Mutating a minibinder against a DUF4868 domain

The target is a DUF4868 domain-containing protein from Burkholderiales.

Target sequence: MSLFALTSLPGSRIVRLVLTAALQKEIQDLFAEQLEAFEAGIVDTIAFDGRYTPDEGELLAIEGFHEAGALRDAVANPVSVEAYDPGQHGLDSVRALFTGQGERGAERVLIQRFERRRLIASRGLAIFYSGNTFRKMEQAGLTLDTKLLAVLDGGTLRFQSFHFLRQVFDLSEQYNEATNEDVQRFATHAKIAVEDADAFLAGAGALVRKKIALILQSGLLDKYSTRQIAAAAQEFDLPLDVDAQERIVLPGNRTALRRLLHFLDEDYYTSPISRTRYVSNSKRVAD

Starting binder sequence: MSEEKMNKLEDAIEMFADSGSPEGEQLAENIEEMGLEEMARKLYDYLGDQMTEDELKLVEEILNS

Here is the predicted structure of the unmutated complex.
């Protein structure tokens, strides 16, 4: 069992932390306890879509995780991984720690997030008690986190927090984002009117493109008339601007545009018993 | 420059709101009423432990300028 760091260093993304045999055992036991806690009470695993926030007892999953191979290769063959060298690798570049669990070649990868505040003696004066005296700590060190960020099984990464995970891994390719062609298709849809299609395309950032992709996938604009959509919006006090051609006019204002896209992605709904109106993007189909 | 930074902060707030963050949703409701420094400060105060390194650098640049 070996411990590794994921770094922000382009040429040294993964480095091996060389441990004493005694420390290897302590770390193995720590990660095993954290794995038990990570899986405790989990009753469902939900495909990651960039918007659903899991409840207690749920995890998100990315299948075919793009860094899975590199993580598994490091765990399967630790000697192939560059050892930590203080002359080349600053501890302040560490973003996560990971280790393997199980039989060689079939290991699960257990991942902790690493925060800079867990560095010891990297900045400021650190002191420690030894031999009835406080002494200056002159050596760099780190403390381990109390829980796992994620667990990798084969090519599938399971985790709870999208935002903590994106601190360690680039997840930009794990969403569908609308291409320029898709944005153009949305802007020229029969039920959509936009004052300046070129400006709309140029101003469409990642969130807008994500919403456009979801709206196009749903087929909502093809399935329902402008009248039906406008009536639903009116029930939520969201009057739509509809032109003489019965097209929904896209607002130029960024806040108004995003609100409209949230509505078309069906983030507005009415609860079935109390009839309370809610706005939330965190949703999944109930069946 | 200032407009570009404002847009980046607004995008970050909207990403938090879109992922179901209550703090993100509250910030997004007031996004048009906030200046650049107020937006950066509130984003950091409410969500700083969930921000990426790039987002934290952006906030630091705004608050130290």
């Amino acid at each position: 069992m070996s411990l590794f760091a994921l770094t922000s260093l382009p040429g040294s993304r993964i480095v091996r932390l060389v441990l004493t045999a005694a420390l290897q055992k302590e770390i193995q036991d720590l990660f095993a306890e954290q794995l038990e806690a990570f899986e405790a009470g989990i009753v469902d695993t939900i495909a990651f879509d960039g918007r659903y926030t899991p409840d207690e007892g749920e995890l998100l999953a990315i299948e075919g995780f793009h860094e899975a191979g590199a993580l598994r290769d490091a765990v399967a063959n630790p000697v192939s991984v560059e050892a930590y060298d203080p002359g080349q690798h600053g501890l302040d570049s560490v973003r996560a720690l990971f280790t393997g669990q199980g039989e060689r070649g079939a290991e699960r990868v257990l991942i902790q997030r690493f925060e800079r505040r867990r560095l010891i003696a990297s900045r400021g004066l650190a002191i420690f008690y030894s031999g009835n005296t406080f002494r200056k700590m002159e050596q760099a060190g780190l403390t381990l986190d109390t829980k796992l960020l994620a667990v990798l099984d084969g090519g599938t990464l399971r985790f709870q927090s999208f935002h903590f995970l994106r601190q360690v891994f680039d997840l930009s390719e794990q969403y569908n984002e609308a291409t320029n062609e898709d944005v153009q298709r949305f802007a020229t849809h029969a039920k959509i009117a936009v004052e300046d299609a070129d400006a709309f395309l140029a101003g469409a950032g990642a969130l807008v493109r994500k919403k456009i992709a979801l709206i196009l996938q749903s087929g909502l604009l093809d399935k329902y008339s402008t009248r039906q959509i406008a009536a639903a919006a009116q029930e939520f006090d969201l009057p739509l601007d509809v032109d003489a051609q019965e097209r929904i006019v896209l607002p130029g204002n960024r806040t108004a545009l995003r609100r409209l896209l949230h509505f078309l992605d069906e983030d507005y709904y009415t609860s079935p018993i109390s009839r309370t109106r809610y706005v939330s993007n965190s949703k999944r189909v109930a069946d | 420059m200032s407009e570009e930074k404002m847009n980046k902060l607004e995008d970050a707030i909207e990403m938090f709101a879109d992922s179901g963050s209550p703090e993100g949703e509250q910030l997004a409701e007031n996004i048009e009423e906030m200046g650049l420094e107020e937006m950066a400060r509130k984003l950091y105060d409410y969500l700083g432990d969930q921000m990426t390194e790039d987002e934290l650098k952006l906030v630091e640049e705004i608050l130290n300028s």

Nothing here is measured in a laboratory: every structure and every effect on binding is a computational prediction.

What happens if the first round changes the binder's glutamate 55 to alanine, in helix 4?

Prediction: Affinity decreases sharply, and the starting design remains the incumbent, the best so far. Glu55 forms a salt bridge with the target's Arg166, and the mutant has no reliable bound position. Alanine is short and uncharged, so losing that pairing is the likely cause.

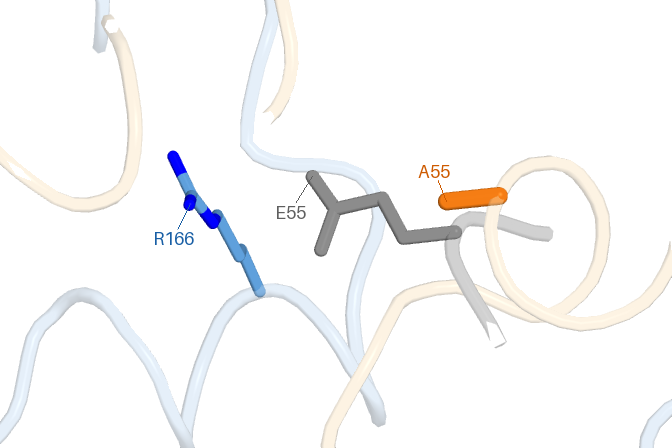
Glutamate 55 to alanine beside Arg166, with the old side chain gray, the new one orange and target residues blue. These views use one predicted model apiece and draw its polar contacts as dashes; the text counts only contacts that most of the models share.

What about glutamate 25 to isoleucine, in helix 2, together with glutamate 53 to asparagine, in helix 4?

Prediction: The pair decreases predicted affinity. Glu25 has no lasting contact with the target, whereas Glu53 forms salt bridges with the target's Arg95 and Arg116. The mutant's placement is uncertain. Neutral asparagine cannot balance those arginines, though neither mutation is tested alone.

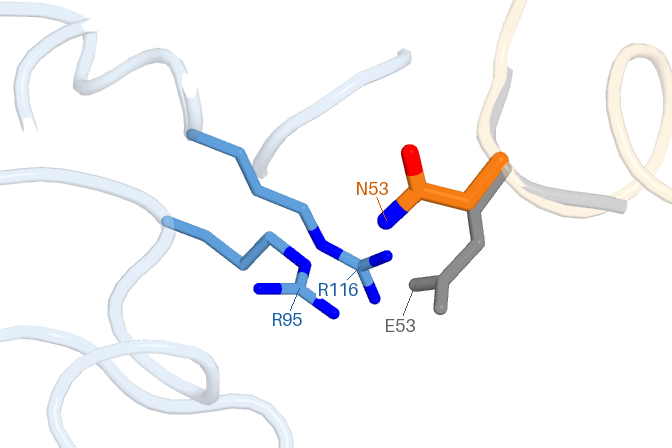
Glutamate 53 to asparagine near Arg95 and Arg116, overlaid on the incumbent's pose.

How does the binder fare with glutamate 32 to threonine, in helix 2?

Prediction: Affinity decreases. Glu32 hydrogen-bonds to Asn253 and Thr255 of the target and rests against Thr255. With threonine, no dependable arrangement emerges. It can form hydrogen bonds too, but may be too short to make these.

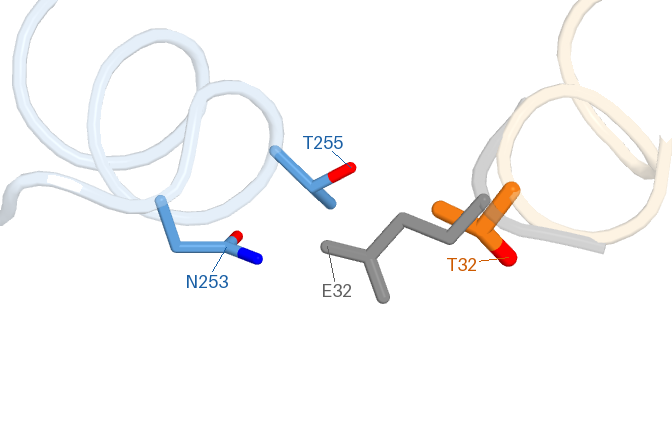
Glutamate 32 to threonine, with Asn253 and Thr255.

Suppose the next round combines glutamine 50 to glutamate, in the loop before helix 4, with glutamate 55 to phenylalanine?

Prediction: There is a large decrease in affinity. The binder's Gln50 lies against the target's Phe164 and shares a backbone hydrogen bond with Gln167. The mutant cannot be placed with confidence. Phenylalanine, like alanine, gives up the salt bridge to Arg166, which could suffice, but a new charge beside Phe164 may also cost something.

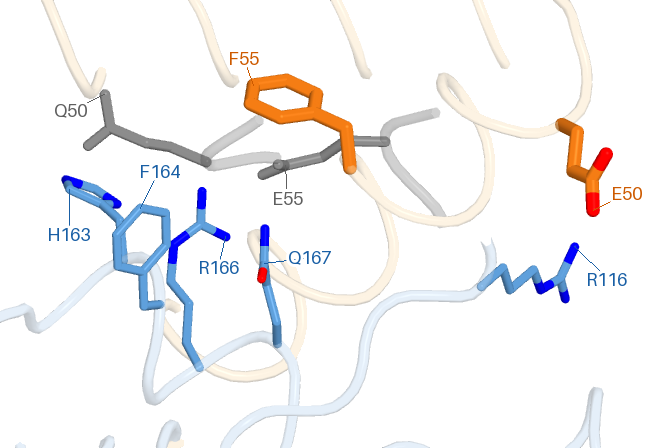
Glutamine 50 to glutamate and glutamate 55 to phenylalanine, superimposed on the incumbent's pose near Arg116, His163, Phe164, Arg166 and Gln167.

What follows from aspartate 11 to isoleucine, in helix 1?

Prediction: Affinity decreases steeply. Asp11 pairs with the target's Arg254, and without it the binding mode is unresolved. A hydrocarbon side chain is presumably a poor substitute beside that positive charge.

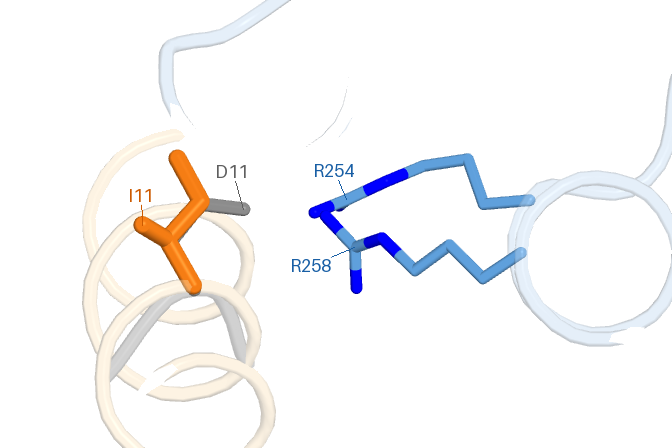
Aspartate 11 to isoleucine near Arg254 and Arg258, shown in the incumbent's pose.

And glutamate 32 to lysine?

Prediction: This decreases affinity, and no trustworthy complex is found. Lysine has length, but it donates hydrogen bonds where glutamate accepts them. Taken with threonine, this suggests that the target's Asn253 and Thr255 suit an acceptor with a long reach.

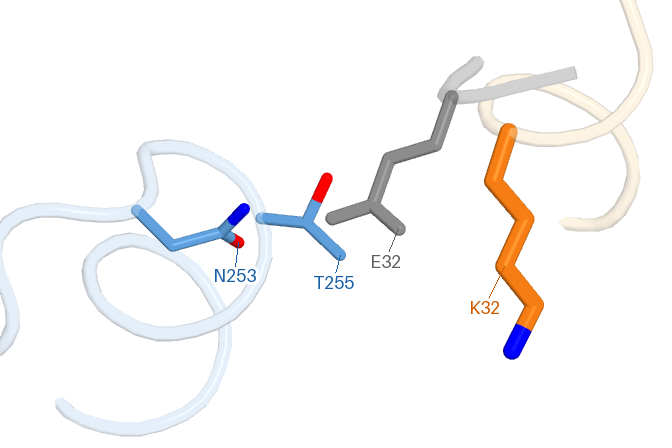
Glutamate 32 to lysine, facing Asn253 and Thr255.

What does methionine 51 to glutamine do in the loop before helix 4?

Prediction: Predicted affinity decreases greatly, and the binder's position becomes doubtful. Met51 meets the target's Gln167 through a backbone hydrogen bond, which glutamine could in principle keep, so the contacts do not explain the result. The nonpolar side chain may help shape the loop.

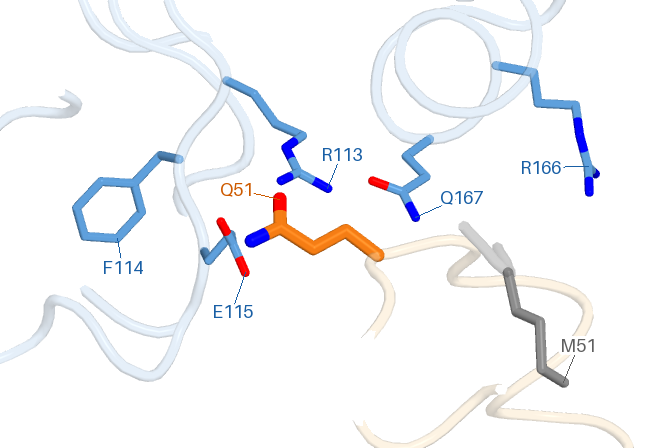
Methionine 51 to glutamine, overlaid on the incumbent's pose near Arg113, Phe114, Glu115, Arg166 and Gln167.

Where do aspartate 11 to arginine and glutamate 32 to aspartate together leave the design?

Prediction: Affinity decreases, with no settled binding mode. Arg11 puts a positive charge where the binder paired with the target's Arg254, while Asp32 keeps its charge but shortens the reach toward Asn253 and Thr255. Either could be responsible.

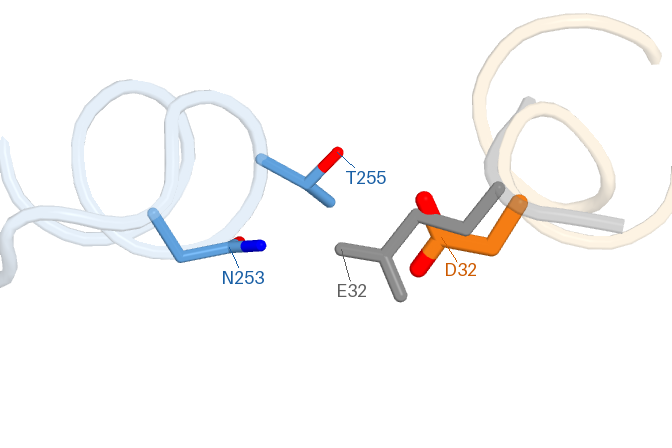
Glutamate 32 to aspartate beside Asn253 and Thr255, placed in the incumbent's pose.

What comes of methionine 6 to glutamine, in helix 1, with aspartate 49 to glycine, in the loop before helix 4?

Prediction: A decrease in affinity follows. Met6 makes no consistent target contact, while Asp49 has backbone hydrogen bonds with the target's Arg113 and Gln167. The mutant's docking is unclear. Glycine might loosen the loop, but the two effects cannot be separated.

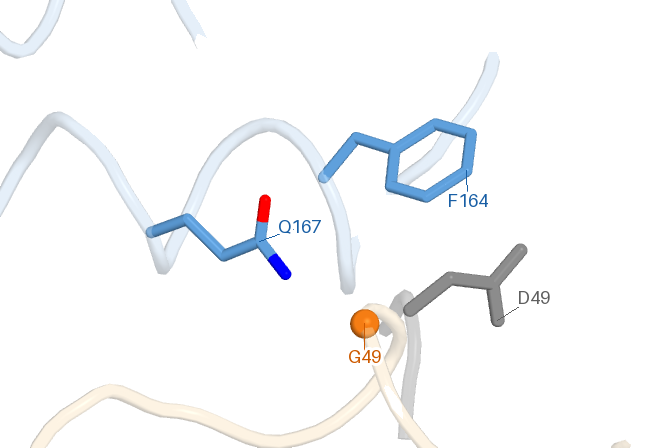
Aspartate 49 to glycine near Phe164 and Gln167, superimposed on the incumbent's pose.

How about asparagine 7 to aspartate plus aspartate 11 to glutamate, both in helix 1?

Prediction: Together they decrease affinity and leave the bound position uncertain. The binder's Asn7 hydrogen-bonds to the target's Arg254 and lies against it, next to the Asp11 salt bridge. Both replacements are acidic, so charge alone seems insufficient here. Side-chain length or crowding among acids may matter.

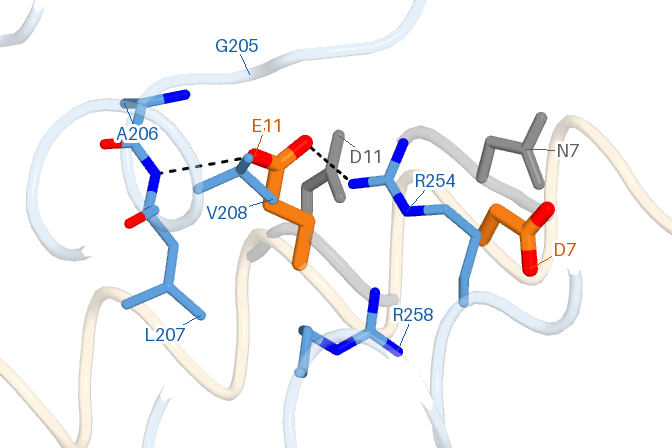
Asparagine 7 to aspartate and aspartate 11 to glutamate, with Gly205, Ala206, Leu207, Val208, Arg254 and Arg258.

What if a round pairs methionine 15 to valine, in helix 1, with serine 19 to methionine, in the loop just after it?

Prediction: Affinity increases greatly, and this design becomes the incumbent. Met15 sits against the target's Phe162, Tyr175 and Leu207, whereas the smaller Val15 keeps only Tyr175. Ser19 touches the target's His163, hydrogen-bonds to it and has a backbone hydrogen bond with Thr53. Met19 instead nestles against Phe48, Gly50, Phe162, His163 and Tyr175, with a backbone hydrogen bond to His163. The binder's Asp18 also gains a hydrogen bond to Tyr175.

A flexible, nonpolar methionine suits such an aromatic patch. It plausibly fills the patch better from position 19, with valine making room, but the gain belongs to the pair.

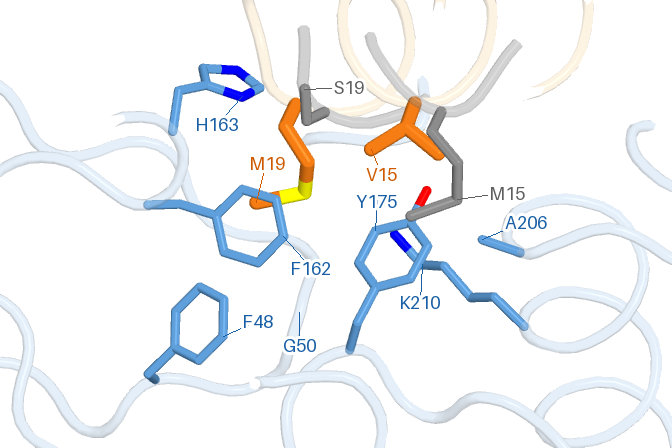
Methionine 15 to valine and serine 19 to methionine among Phe48, Gly50, Phe162, His163, Tyr175, Ala206 and Lys210.

With Val15 and Met19 carried forward, what do asparagine 7 to aspartate and glutamate 55 to phenylalanine do?

Prediction: They decrease affinity heavily, and no reliable complex results. The binder gives up Glu55's salt bridge to the target's Arg166 and alters Asn7, which rests on Arg254. Every replacement of Glu55 so far accompanies a large loss, so Asp7 need not be the cause.

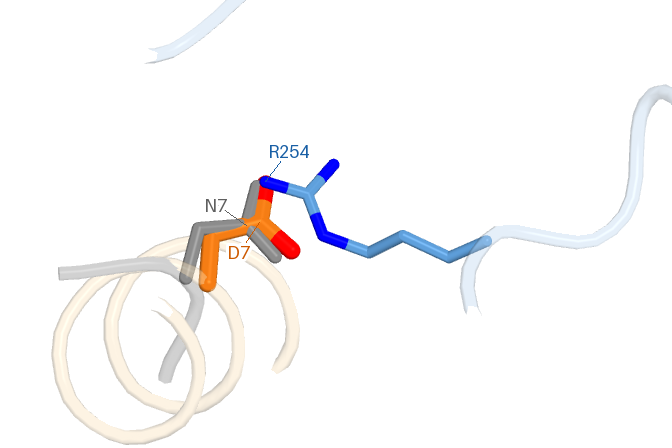
Asparagine 7 to aspartate beside Arg254.

What is the effect of asparagine 7 to glutamate with glutamate 32 to tyrosine?

Prediction: The decrease in affinity is large, and the mutant's placement is unresolved. In the incumbent, Asn7 leans on the target's Arg254, while Glu32 touches and hydrogen-bonds to Thr255. A bulky ring may fit that polar spot poorly, and another acid may crowd the binder's Glu10 and Asp11. Neither effect is isolated.

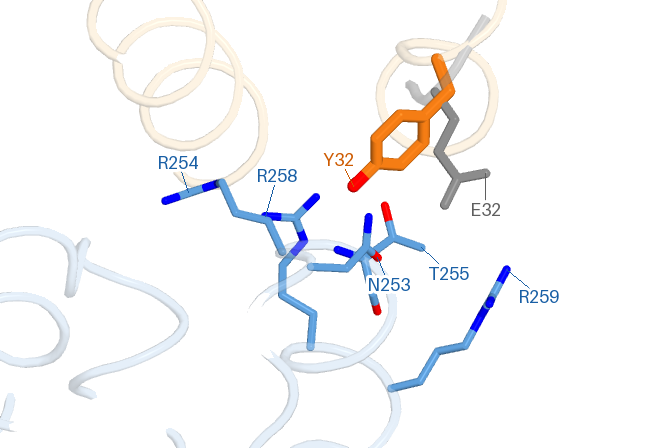
Glutamate 32 to tyrosine, overlaid on the incumbent's pose near Asn253, Arg254, Thr255, Arg258 and Arg259.

And glutamate 53 to aspartate, on its own?

Prediction: Affinity increases, making this the new incumbent. Glu53 by now forms a salt bridge only with the target's Arg95. Asp53 keeps that bridge and also sits snugly against the arginine, although the binder's Gln50 loses its backbone hydrogen bond with Gln167. The shorter acid apparently fits better. Asparagine, tried earlier in a pair, has a similar size but lacks the charge.

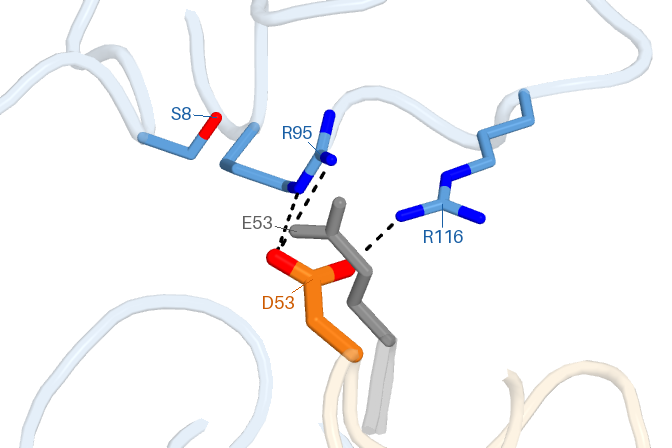
Glutamate 53 to aspartate, with Ser8, Arg95 and Arg116.

Keeping Asp53, what happens with glutamate 14 to tryptophan, in helix 1, and threonine 52 to isoleucine, in the loop before helix 4?

Prediction: The pair increases predicted affinity and is carried forward. Glu14 lies against the target's Leu207 and Arg258 and forms a salt bridge with the latter. Trp14 gives up the bridge, but touches both residues and Arg254 as well. Thr52 contacts the target's Arg166, and Ile52 extends that to Gln167. A broad aromatic ring can lie against both leucine and arginine, and isoleucine can cover the carbon stems of long polar side chains. Added packing probably explains the gain, though each mutation's share is unknown.

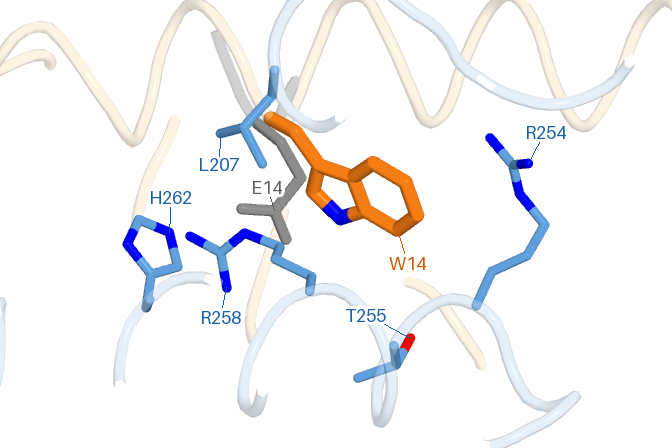
Glutamate 14 to tryptophan among Leu207, Arg254, Thr255, Arg258 and His262.

How does this incumbent respond to leucine 56 to glutamine, in helix 4?

Prediction: Affinity decreases sharply, with no dependable bound position. Leu56 only grazes the target's Arg116, which hardly accounts for the loss. The leucine may support the binder's own fold, holding Asp53 and Glu55 in place.

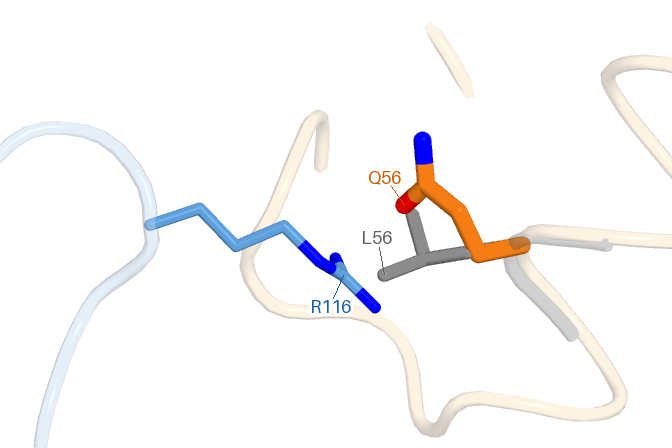
Leucine 56 to glutamine near Arg116.

What about glutamate 10 to alanine, in helix 1?

Prediction: A large decrease in affinity leaves the incumbent in place. Glu10 forms a salt bridge with the target's Arg254, which Ala10 merely brushes. The binder's Asp11 also loses its bridge to Arg254, and Asn7 its packing and backbone hydrogen bond there. The arginine instead pairs with the binder's Glu3 and touches Met6, while Asn7 meets the target's Gly203. Glu10 thus seems to organize a network that these new contacts cannot replace.

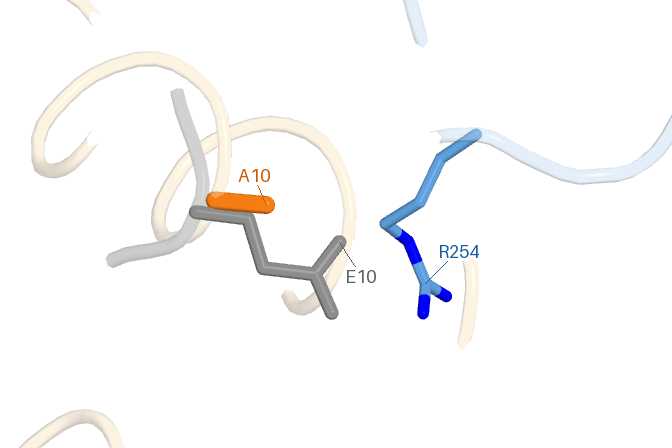
Glutamate 10 to alanine beside Arg254.

The best design overall carries Trp14, Val15, Met19, Ile52 and Asp53. Its predicted affinity is far higher than that of the starting design, and its interface is modelled with confidence.

Final binder sequence: MSEEKMNKLEDAIWVFADMGSPEGEQLAENIEEMGLEEMARKLYDYLGDQMIDDELKLVEEILNS

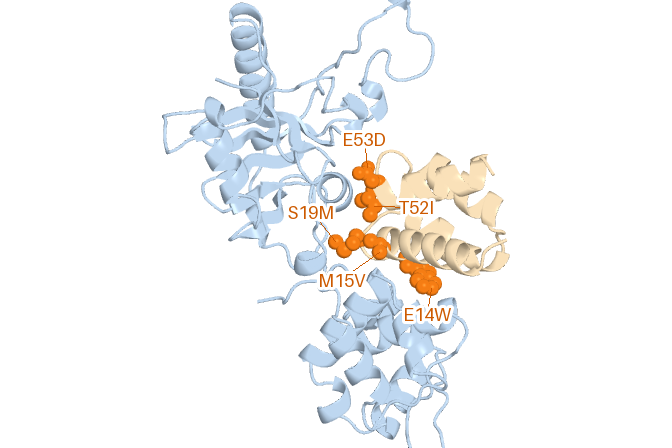
The whole final complex, with the target pale blue, the binder pale orange and side chains that differ from the start as orange spheres.

What, then, does this target want from a binder? The predictions favor nonpolar packing supported by well-placed acids. Met19, paired with the smaller Val15, fills the target's aromatic patch around Phe48, Phe162, His163 and Tyr175. Trp14 against Leu207 and the nearby arginines, together with Ile52 against Arg166 and Gln167, adds further packing.

Among the binder's acids, they favor Glu10 and Asp11 for the target's Arg254, Glu55 for Arg166, the short Asp53 for Arg95, and the longer Glu32 for Asn253 and Thr255. Asp18, never mutated, pairs with the target's Lys210 and Lys211.

The predictions argue against neutralizing or reversing the tested acids at positions 10, 11, 32, 53 and 55, and against glutamine in place of Met51 or Leu56. Extra acids at positions 7 and 50 and glycine at 49 also look unpromising, though each is seen only alongside another mutation.